The target was a ubiquitin-conjugating enzyme E2 from Chloropicon, one of the enzymes that carry activated ubiquitin. Its site comprised a helix near the N-terminus and the neighboring loops, and the binder was a nanobody (VHH).

Target sequence: MANIPRSFRLLEELERAEKGQVDGTISYGLDQEDDVNLVHWVASIMDRNGDLHSLKLECSPEYPNKPPKVYFTPRIDNKHVLPDGQVNTNFWMIKDWNSSYSIEKLLKAIRDNIILGRRM

Starting nanobody: QVQLQESGGGLEQPGGSLRLSCATSGVIYLIYIIGWYRQAPGKQRELVATFLPDGETYYADFVEGRFTISRDNAKNTVYLQMNGLRPEDTAVYYCHAFDRGGPGRPLEQYWGQGTQVTVSS

The predicted pose of the binder on its target:
Amino acid sequence: MANIPRSFRLLEELERAEKGQVDGTISYGLDQEDDVNLVHWVASIMDRNGDLHSLKLECSPEYPNKPPKVYFTPRIDNKHVLPDGQVNTNFWMIKDWNSSYSIEKLLKAIRDNIILGRRM
Amino acid sequence: QVQLQESGGGLEQPGGSLRLSCATSGVIYLIYIIGWYRQAPGKQRELVATFLPDGETYYADFVEGRFTISRDNAKNTVYLQMNGLRPEDTAVYYCHAFDRGGPGRPLEQYWGQGTQVTVSS
């Protein structure tokens, strides 16, 4: 059986998000609907106070074999966030990325470990 | 909003050929993926061939170079040329698309009604 193409994987993830079939604190979608290559994504994560944190993601041609690049826009002050807003590639889910992970799973890990600061 | 109508199925001998057509109609705004699945009795529906968003094509391994997907944008039609048909190609063939039915509308999957392909054993 051949592997599912990148575009099928990303379109299924987009469909889930648009149908509200993701965690209620998470929202994501394409930055522009005419981005037919499915490269530029936007996301929001809700914190404990109900405030939204905005992110942008870039999915390379190697997704899901490689993780998206993730940026807080605007930048937040956190040890895992670089001066340009990028989530550092040493963040555990990015460093140890698995092709079975998803945009939702990555956003939940960022929520739990960067935004909420949950005890490990 | 998108409607998909397959045609061209039928009965063939092993080694024979068929050309399937999928006419698209309705409100067509952004088709990300359009192509063909098949489902044999008692089996799960499986991807056969598709156009990808960048205009490239994808074929399942079992196709083994025997099928060719093509399109005629003037006719809003996608074709599957099936050569070297085998009994195991017997299935209902479905046209499938990921599309937005208009600006700002949500992404949805669309399926045709299916066309039967039968290859005698």
């Amino acid at each position: 059986m051949a592997n599912i193409p990148r575009s099928f994987r990303l379109l299924e993830e987009l469909e889930r998000a648009e149908k509200g079939q993701v965690d209620g604190t998470i929202s994501y979608g394409l930055d522009q609907e005419d981005d037919v290559n499915l490269v530029h994504w936007v996301a929001s994560i809700m914190d404990r106070n109900g405030d939204l944190h905005s992110l942008k993601l870039e999915c390379s041609p190697e997704y899901p074999n490689k993780p998206p690049k993730v940026y807080f826009t605007p930048r937040i002050d956190n040890k895992h966030v670089l001066p340009d807003g990028q989530v550092n590639t040493n963040f555990w889910m990015i460093k140890d990325w698995n092709s079975s992970y998803s945009i939702e799973k990555l956003l939940k890990a960022i929520r739990d470990n960067i935004i909420l600061g949950r005890r490990m | 909003q998108v409607q998909l109508q397959e045609s061209g199925g039928g009965l063939e001998q092993p080694g024979g050929s068929l050309r399937l057509s999928c006419a698209t109609s309705g409100v067509i705004y952004l088709i990300y993926i359009i192509g063909w699945y098949r489902q044999a009795p008692g089996k799960q529906r499986e991807l056969v061939a598709t156009f990808l968003p960048d205009g490239e094509t994808y074929y399942a391994d079992f196709v083994e170079g025997r099928f060719t997907i093509s399109r005629d944008n003037a006719k809003n039609t996608v074709y599957l040329q099936m050569n070297g048909l085998r009994p195991e190609d017997t299935a209902v063939y479905y046209c499938h698309a990921f599309d937005r039915g208009g600006p700002g509308r949500p992404l949805e999957q669309y399926w045709g009604q299916g066309t039967q392909v039968t290859v005698s054993s």

The target helix presented hydrophobic F8, L11 and L14 beside charged E12, E15, E18 and K19, while the loops supplied N3, P5, E33 and V36. Numbering is sequential along each chain and follows no antibody scheme. All structures and outcomes here were computed, and none was verified by measurement.

## Mutant 1: positions 33 and 106

The swaps were I33->G + P106->I. In CDR1, I33 had rested against target S7, F8 and L11, while P106 in CDR3 had grazed target E18. Their predicted effect was to strengthen binding, and both entered the parent sequence.

G33 only brushed F8, but I106 lay against target E18 and K19, and framework L47 reached target I4 and P5. Removing bulk may have let the nanobody settle differently, though neither swap was tested alone.

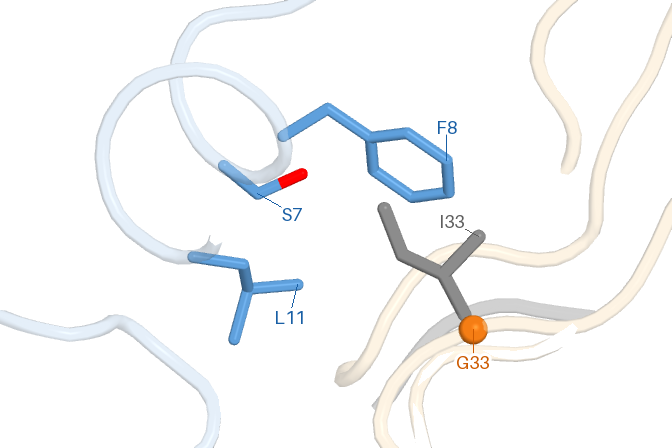
I33->G, with the old side chain in gray, the new residue in orange and target S7, F8 and L11 in blue. Only one of the repeated predictions is pictured each time, with dashes for its possible hydrogen bonds; the description keeps to bonds found in a majority of the models.

## Mutant 2: positions 98 and 109

F98->R + Q109->N replaced a ring covering target F8, L11 and E12 and a glutamine hydrogen-bonded to target E15. With these installed, the nanobody was predicted to be a far inferior binder, and they were dropped.

No reliable pose emerged. Burying a charge against F8 and L11 was probably costly, and the shorter asparagine may have fallen short of E15.

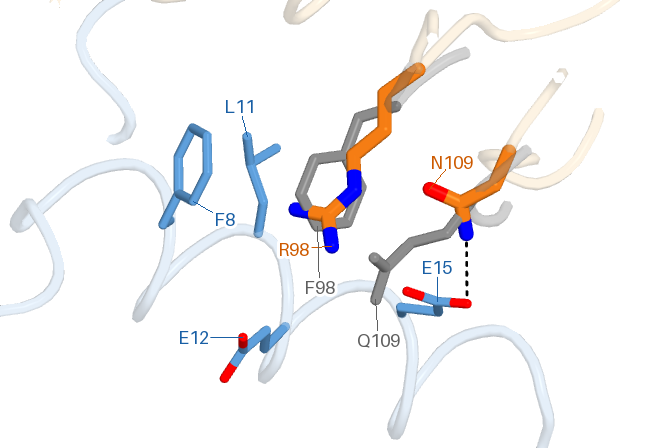
F98->R + Q109->N beside target F8, L11, E12 and E15.

## Mutant 3: positions 54 and 100

Before D54->N + R100->S, binder D54 had skimmed target V36 and N37, and R100 had formed salt bridges with target E18 and E33. In this mutant, modelled binding was about as strong as in the parent sequence, which was retained.

N54 leaned on V36 and hydrogen-bonded to N37, while S100 made no lasting contact. Either the salt bridges were worth little or the new contacts offset their loss.

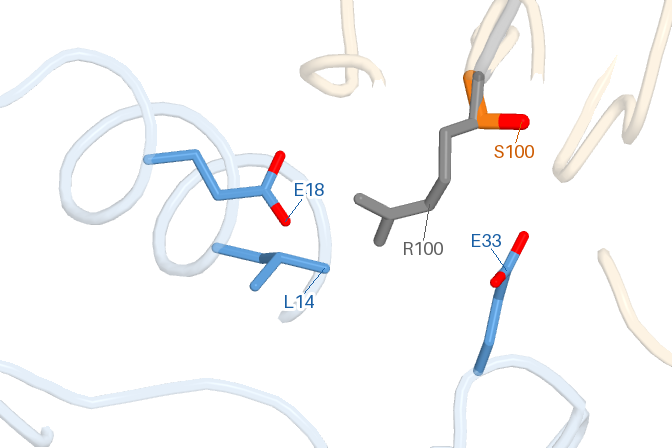
R100->S beside target L14, E18 and E33.

## Mutant 4: positions 33 and 53

G33->S + P53->A altered the glycine near target F8 and a CDR2 proline seated on target S7 and V36. The pair greatly weakened predicted binding and was discarded.

S33 pressed against F8, and A53 kept V36 but lost S7. Position 33 may favor glycine's backbone freedom, or CDR2 may have missed proline's rigidity.

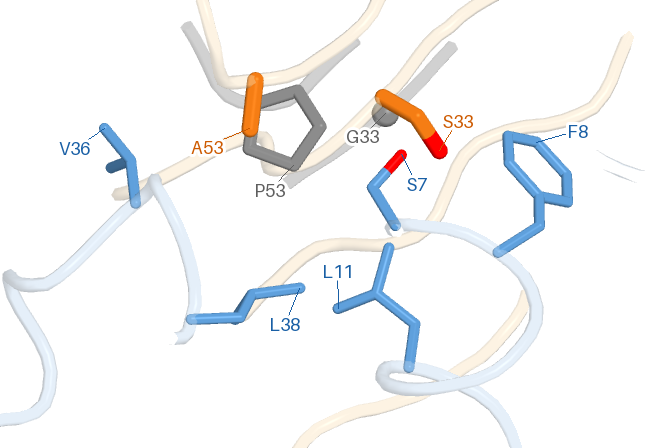
G33->S + P53->A beside target S7, F8, L11 and V36.

## Mutant 5: positions 32 and 100

Y32->W + R100->Y replaced the salt-bridging arginine and a tyrosine that touched target L11 and hydrogen-bonded to the target E33 backbone. With both in place, the nanobody was expected to bind far worse, so the parent sequence stood.

The pose was too uncertain to assign contacts. Since R100 had been replaceable in mutant 3, suspicion fell on tryptophan, which is bulkier than tyrosine and lacks its hydroxyl.

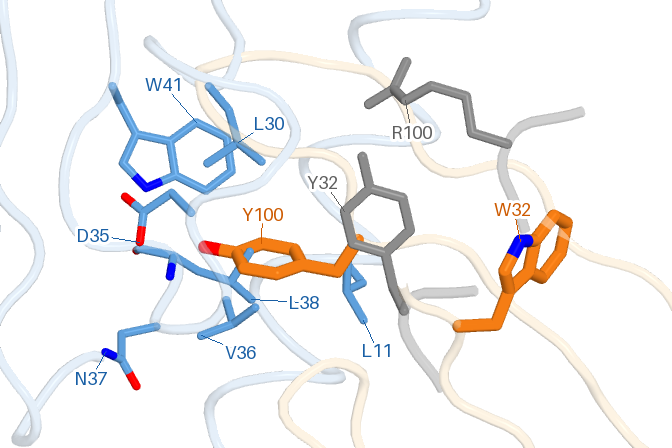
Y32->W + R100->Y laid onto the parent's pose, near target L11, L30, V36 and L38.

## Mutant 6: positions 51 and 107

In F51->I + L107->R, the old phenylalanine had scarcely reached target F8. Binder L107 had covered target L11, L14 and E15, its backbone hydrogen-bonding to target E18. This mutant's computed binding was far weaker than that of the parent sequence, and it was set aside.

It had no dependable pose. Arginine probably suited the hydrophobic patch poorly, although I51 could also have disturbed CDR2.

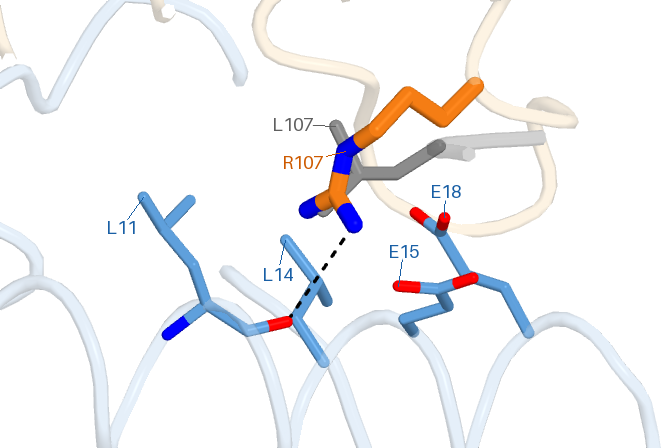
L107->R beside target L11, L14, E15 and E18.

## Mutant 7: positions 53 and 106

P53->S + I106->Y changed the proline on target S7 and V36 and the isoleucine on target E18 and K19. The swaps left predicted binding about as it was and were not kept.

S53 touched V36 and hydrogen-bonded to its backbone, while Y106 retained only E18. That hydrogen bond, which an alanine side chain cannot make, may have compensated for losing proline.

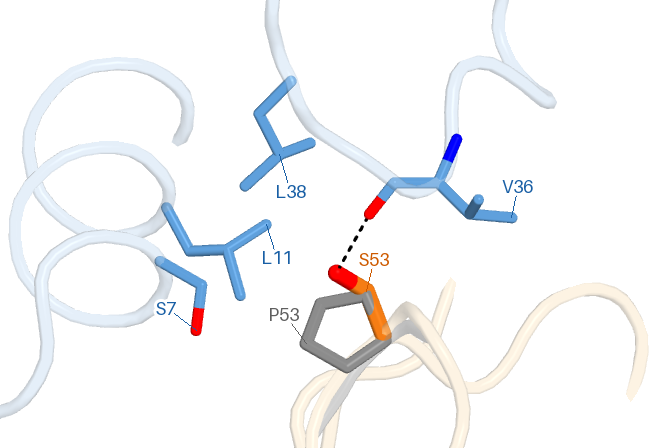
P53->S beside target S7, L11, V36 and L38.

## Mutant 8: positions 57 and 104

Before T57->I + G104->T, binder T57 had no stable target contact, and the G104 backbone hydrogen-bonded to target E33. With these swaps, the nanobody was predicted to be a superior binder and became the parent sequence.

Neither new residue held a target contact, and binder I106 lost target K19. The contacts did not explain the gain, which may have come from loop shape.

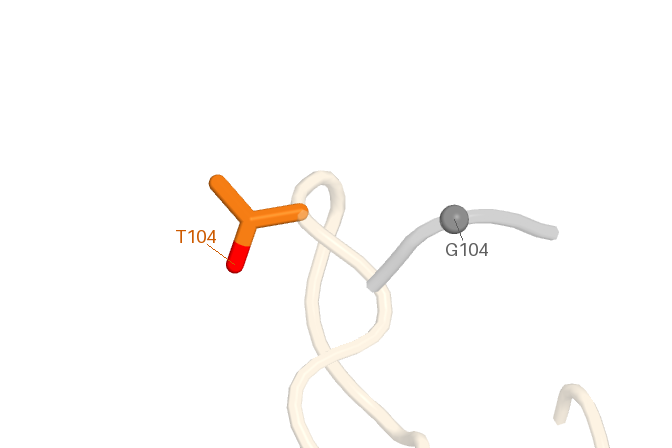
G104->T, with the old binder laid onto the new pose and no target residue close enough to draw.

## Mutant 9: positions 30 and 99

L30->R + D99->I replaced a CDR1 leucine lying on target E33 and a CDR3 aspartate with no persistent target contact. In this mutant, modelled binding was stronger than in the parent sequence, and both swaps were carried forward.

R30 lay against target D34, I99 made no steady contact, and binder Y29 lost its hydrogen bond to E33. Both swaps made the nanobody more positive, which plausibly suited this acidic site.

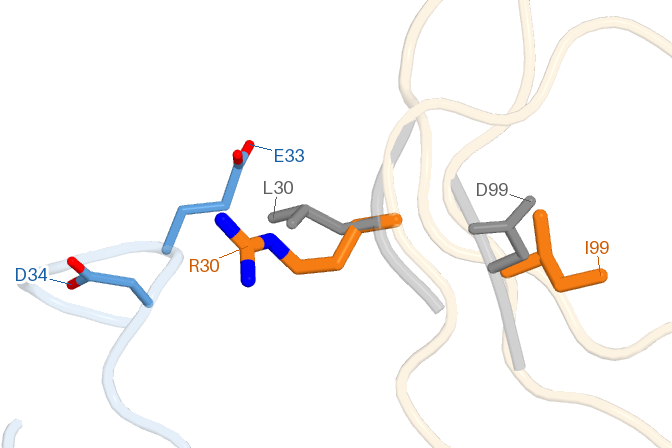
L30->R + D99->I with target E33 and D34.

## Mutant 10: positions 50 and 96

T50->L + H96->V changed two binder residues that both touched target F8. The computed effect was to weaken binding severely, and neither was kept.

No trustworthy pose remained. The pocket around F8 probably depended on shape, so added hydrophobicity was no substitute for fit.

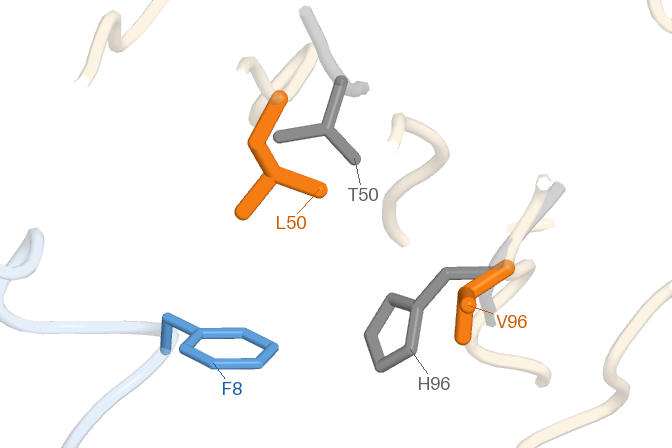
T50->L + H96->V around target F8.

## Mutant 11: positions 52 and 54

L52->F + D54->K altered CDR2, where L52 had met target P5 and F8 and D54 had rested on target V36. Carrying this pair, the nanobody was predicted to be a much poorer binder, and the parent sequence stayed.

Its placement was uncertain. Phenylalanine may have crowded P5 and F8, or lysine may have fitted badly where the smaller asparagine had been tolerated.

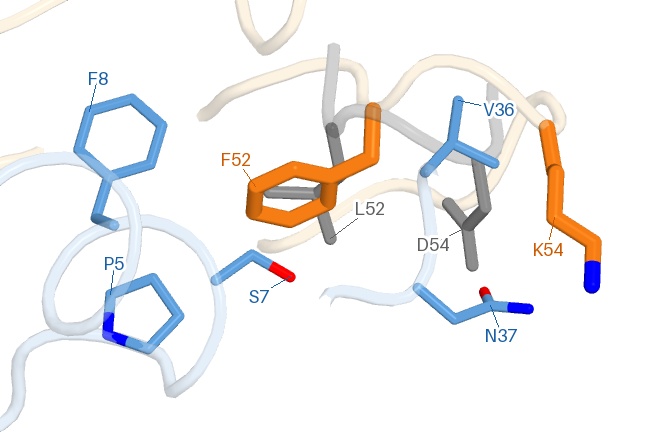
L52->F + D54->K beside target P5, F8, V36 and N37.

## Mutant 12: positions 32 and 98

Y32->W + F98->P removed the tyrosine linking target L11 and E33 and the ring over target F8, L11 and E12. Here the predicted association was far weaker than in the parent sequence, and the mutant was dropped.

The pose shifted. W32 touched target L11, L30 and L38 without the E33 hydrogen bond, and P98 kept F8 and L11 but lost E12. The missing bond, or backbone distortion by proline, could have unseated the nanobody.

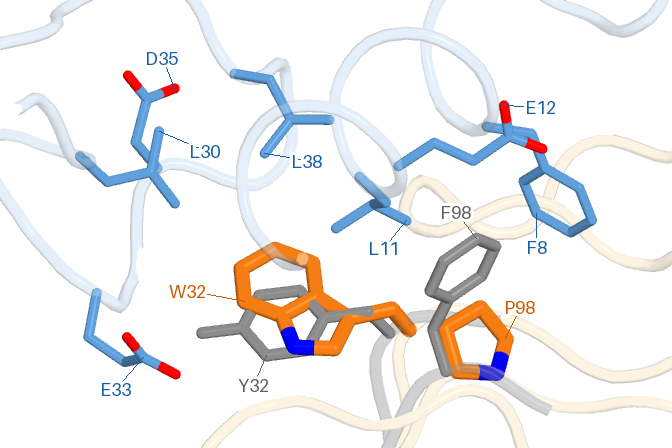
Y32->W + F98->P beside target F8, L11, L30, E33 and L38.

## Mutant 13: positions 32 and 58

Y32->P + Y58->R replaced two tyrosines that hydrogen-bonded to the target backbone, at E33 and N3 respectively, and touched target L11 and P5. The swaps sharply weakened modelled binding and were discarded.

The nanobody moved, leaving P32 without stable contact and R58 just grazing target R48. The tyrosines likely helped fix its orientation.

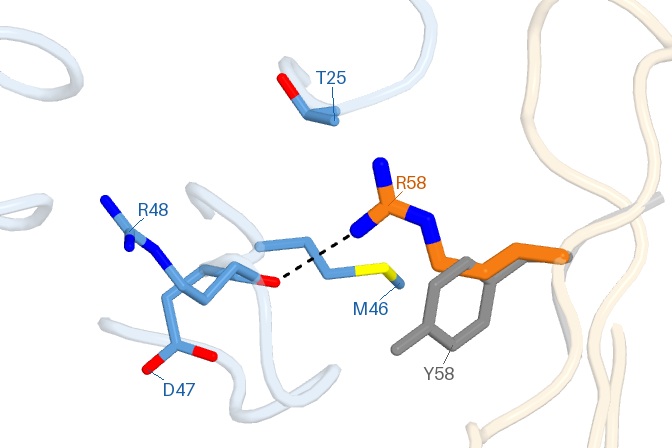
Y58->R, with the old binder laid onto the new pose, near target T25, M46, D47 and R48.

## Mutant 14: positions 107 and 108

Before L107->Y + E108->S, binder L107 had covered target L11 and L14, and E108 had formed a salt bridge with target K19. With these installed, the nanobody was predicted to be a roughly equivalent binder, so the parent sequence was unchanged.

Y107 spanned target L11, L14, E15 and E18 and hydrogen-bonded to the L11 backbone. S108 hydrogen-bonded to E15 and K19. These gains may have balanced the lost salt bridge.

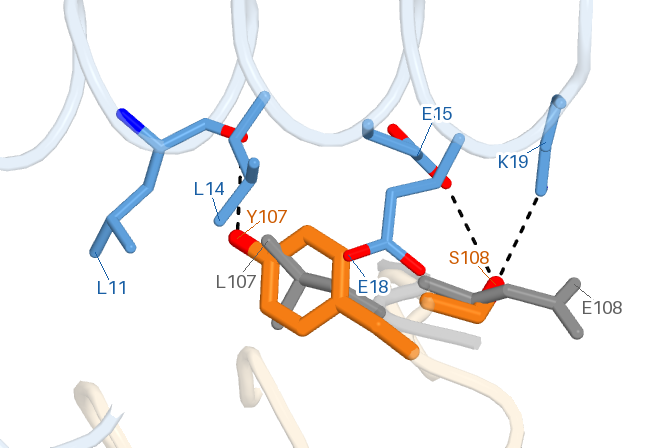
L107->Y + E108->S beside target L11, L14, E15, E18 and K19.

## Mutant 15: positions 106 and 109

I106->K + Q109->K replaced the isoleucine on target E18 and a glutamine bonded to target E15 through both side chain and backbone. In this mutant, computed binding was weaker than in the parent sequence, and the swaps were not adopted.

K106 hardly reached E18, K109 lost the side-chain hydrogen bond, and binder E108 lost its bridge to target K19. Positive charge apparently could not replace specific contacts.

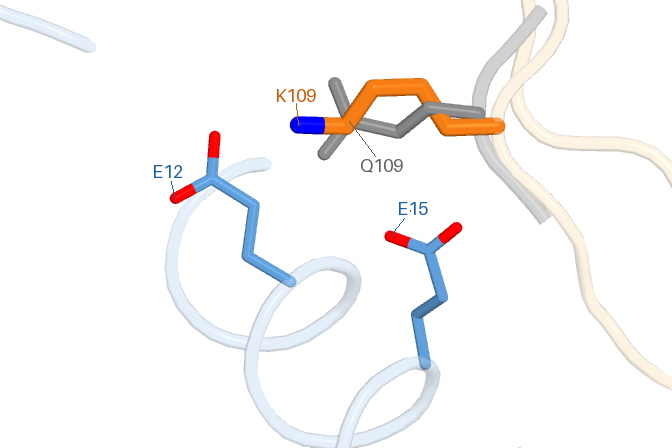
Q109->K beside target E12 and E15.

## The resulting design and the target's preferences

The best design was mutant 9, carrying L30->R + I33->G + T57->I + D99->I + G104->T + P106->I. It was predicted to bind far better than the starting nanobody, with a confidently modelled interface.

Final sequence: QVQLQESGGGLEQPGGSLRLSCATSGVIYRIYGIGWYRQAPGKQRELVATFLPDGEIYYADFVEGRFTISRDNAKNTVYLQMNGLRPEDTAVYYCHAFIRGGPTRILEQYWGQGTQVTVSS

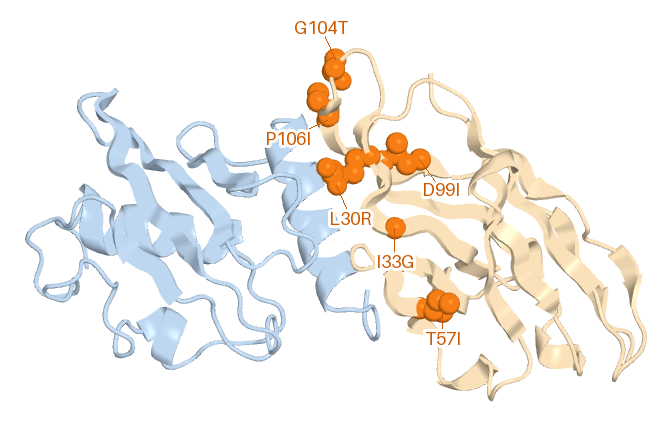
The final complex, with the target in pale blue, the binder in pale orange and side chains that differ from the start as orange spheres.

Because swaps came in pairs, preferences at single positions remain inferences. The predictions favor a closely fitted surface over target P5, F8, L11 and L14, built from binder L47, T50, L52, H96 and aromatic F98, with leucine or tyrosine at 107 and glycine at 33. They also favor binder tyrosines at 32 and 58 to bond to the target backbone, and glutamine at 109 for target E15.

The rim appeared more forgiving, since binder positions 53, 54, 100, 106 and 108 each accepted a substitute in mutants that formed new hydrogen bonds. Isoleucine at 106 and a more positive charge at 30 and 99 accompanied predicted gains. The predictions argue against placing arginine over the hydrophobic patch, reshaping the pocket for target F8, replacing binder Y32, or trading fitted contacts for lysines merely because the target is acidic.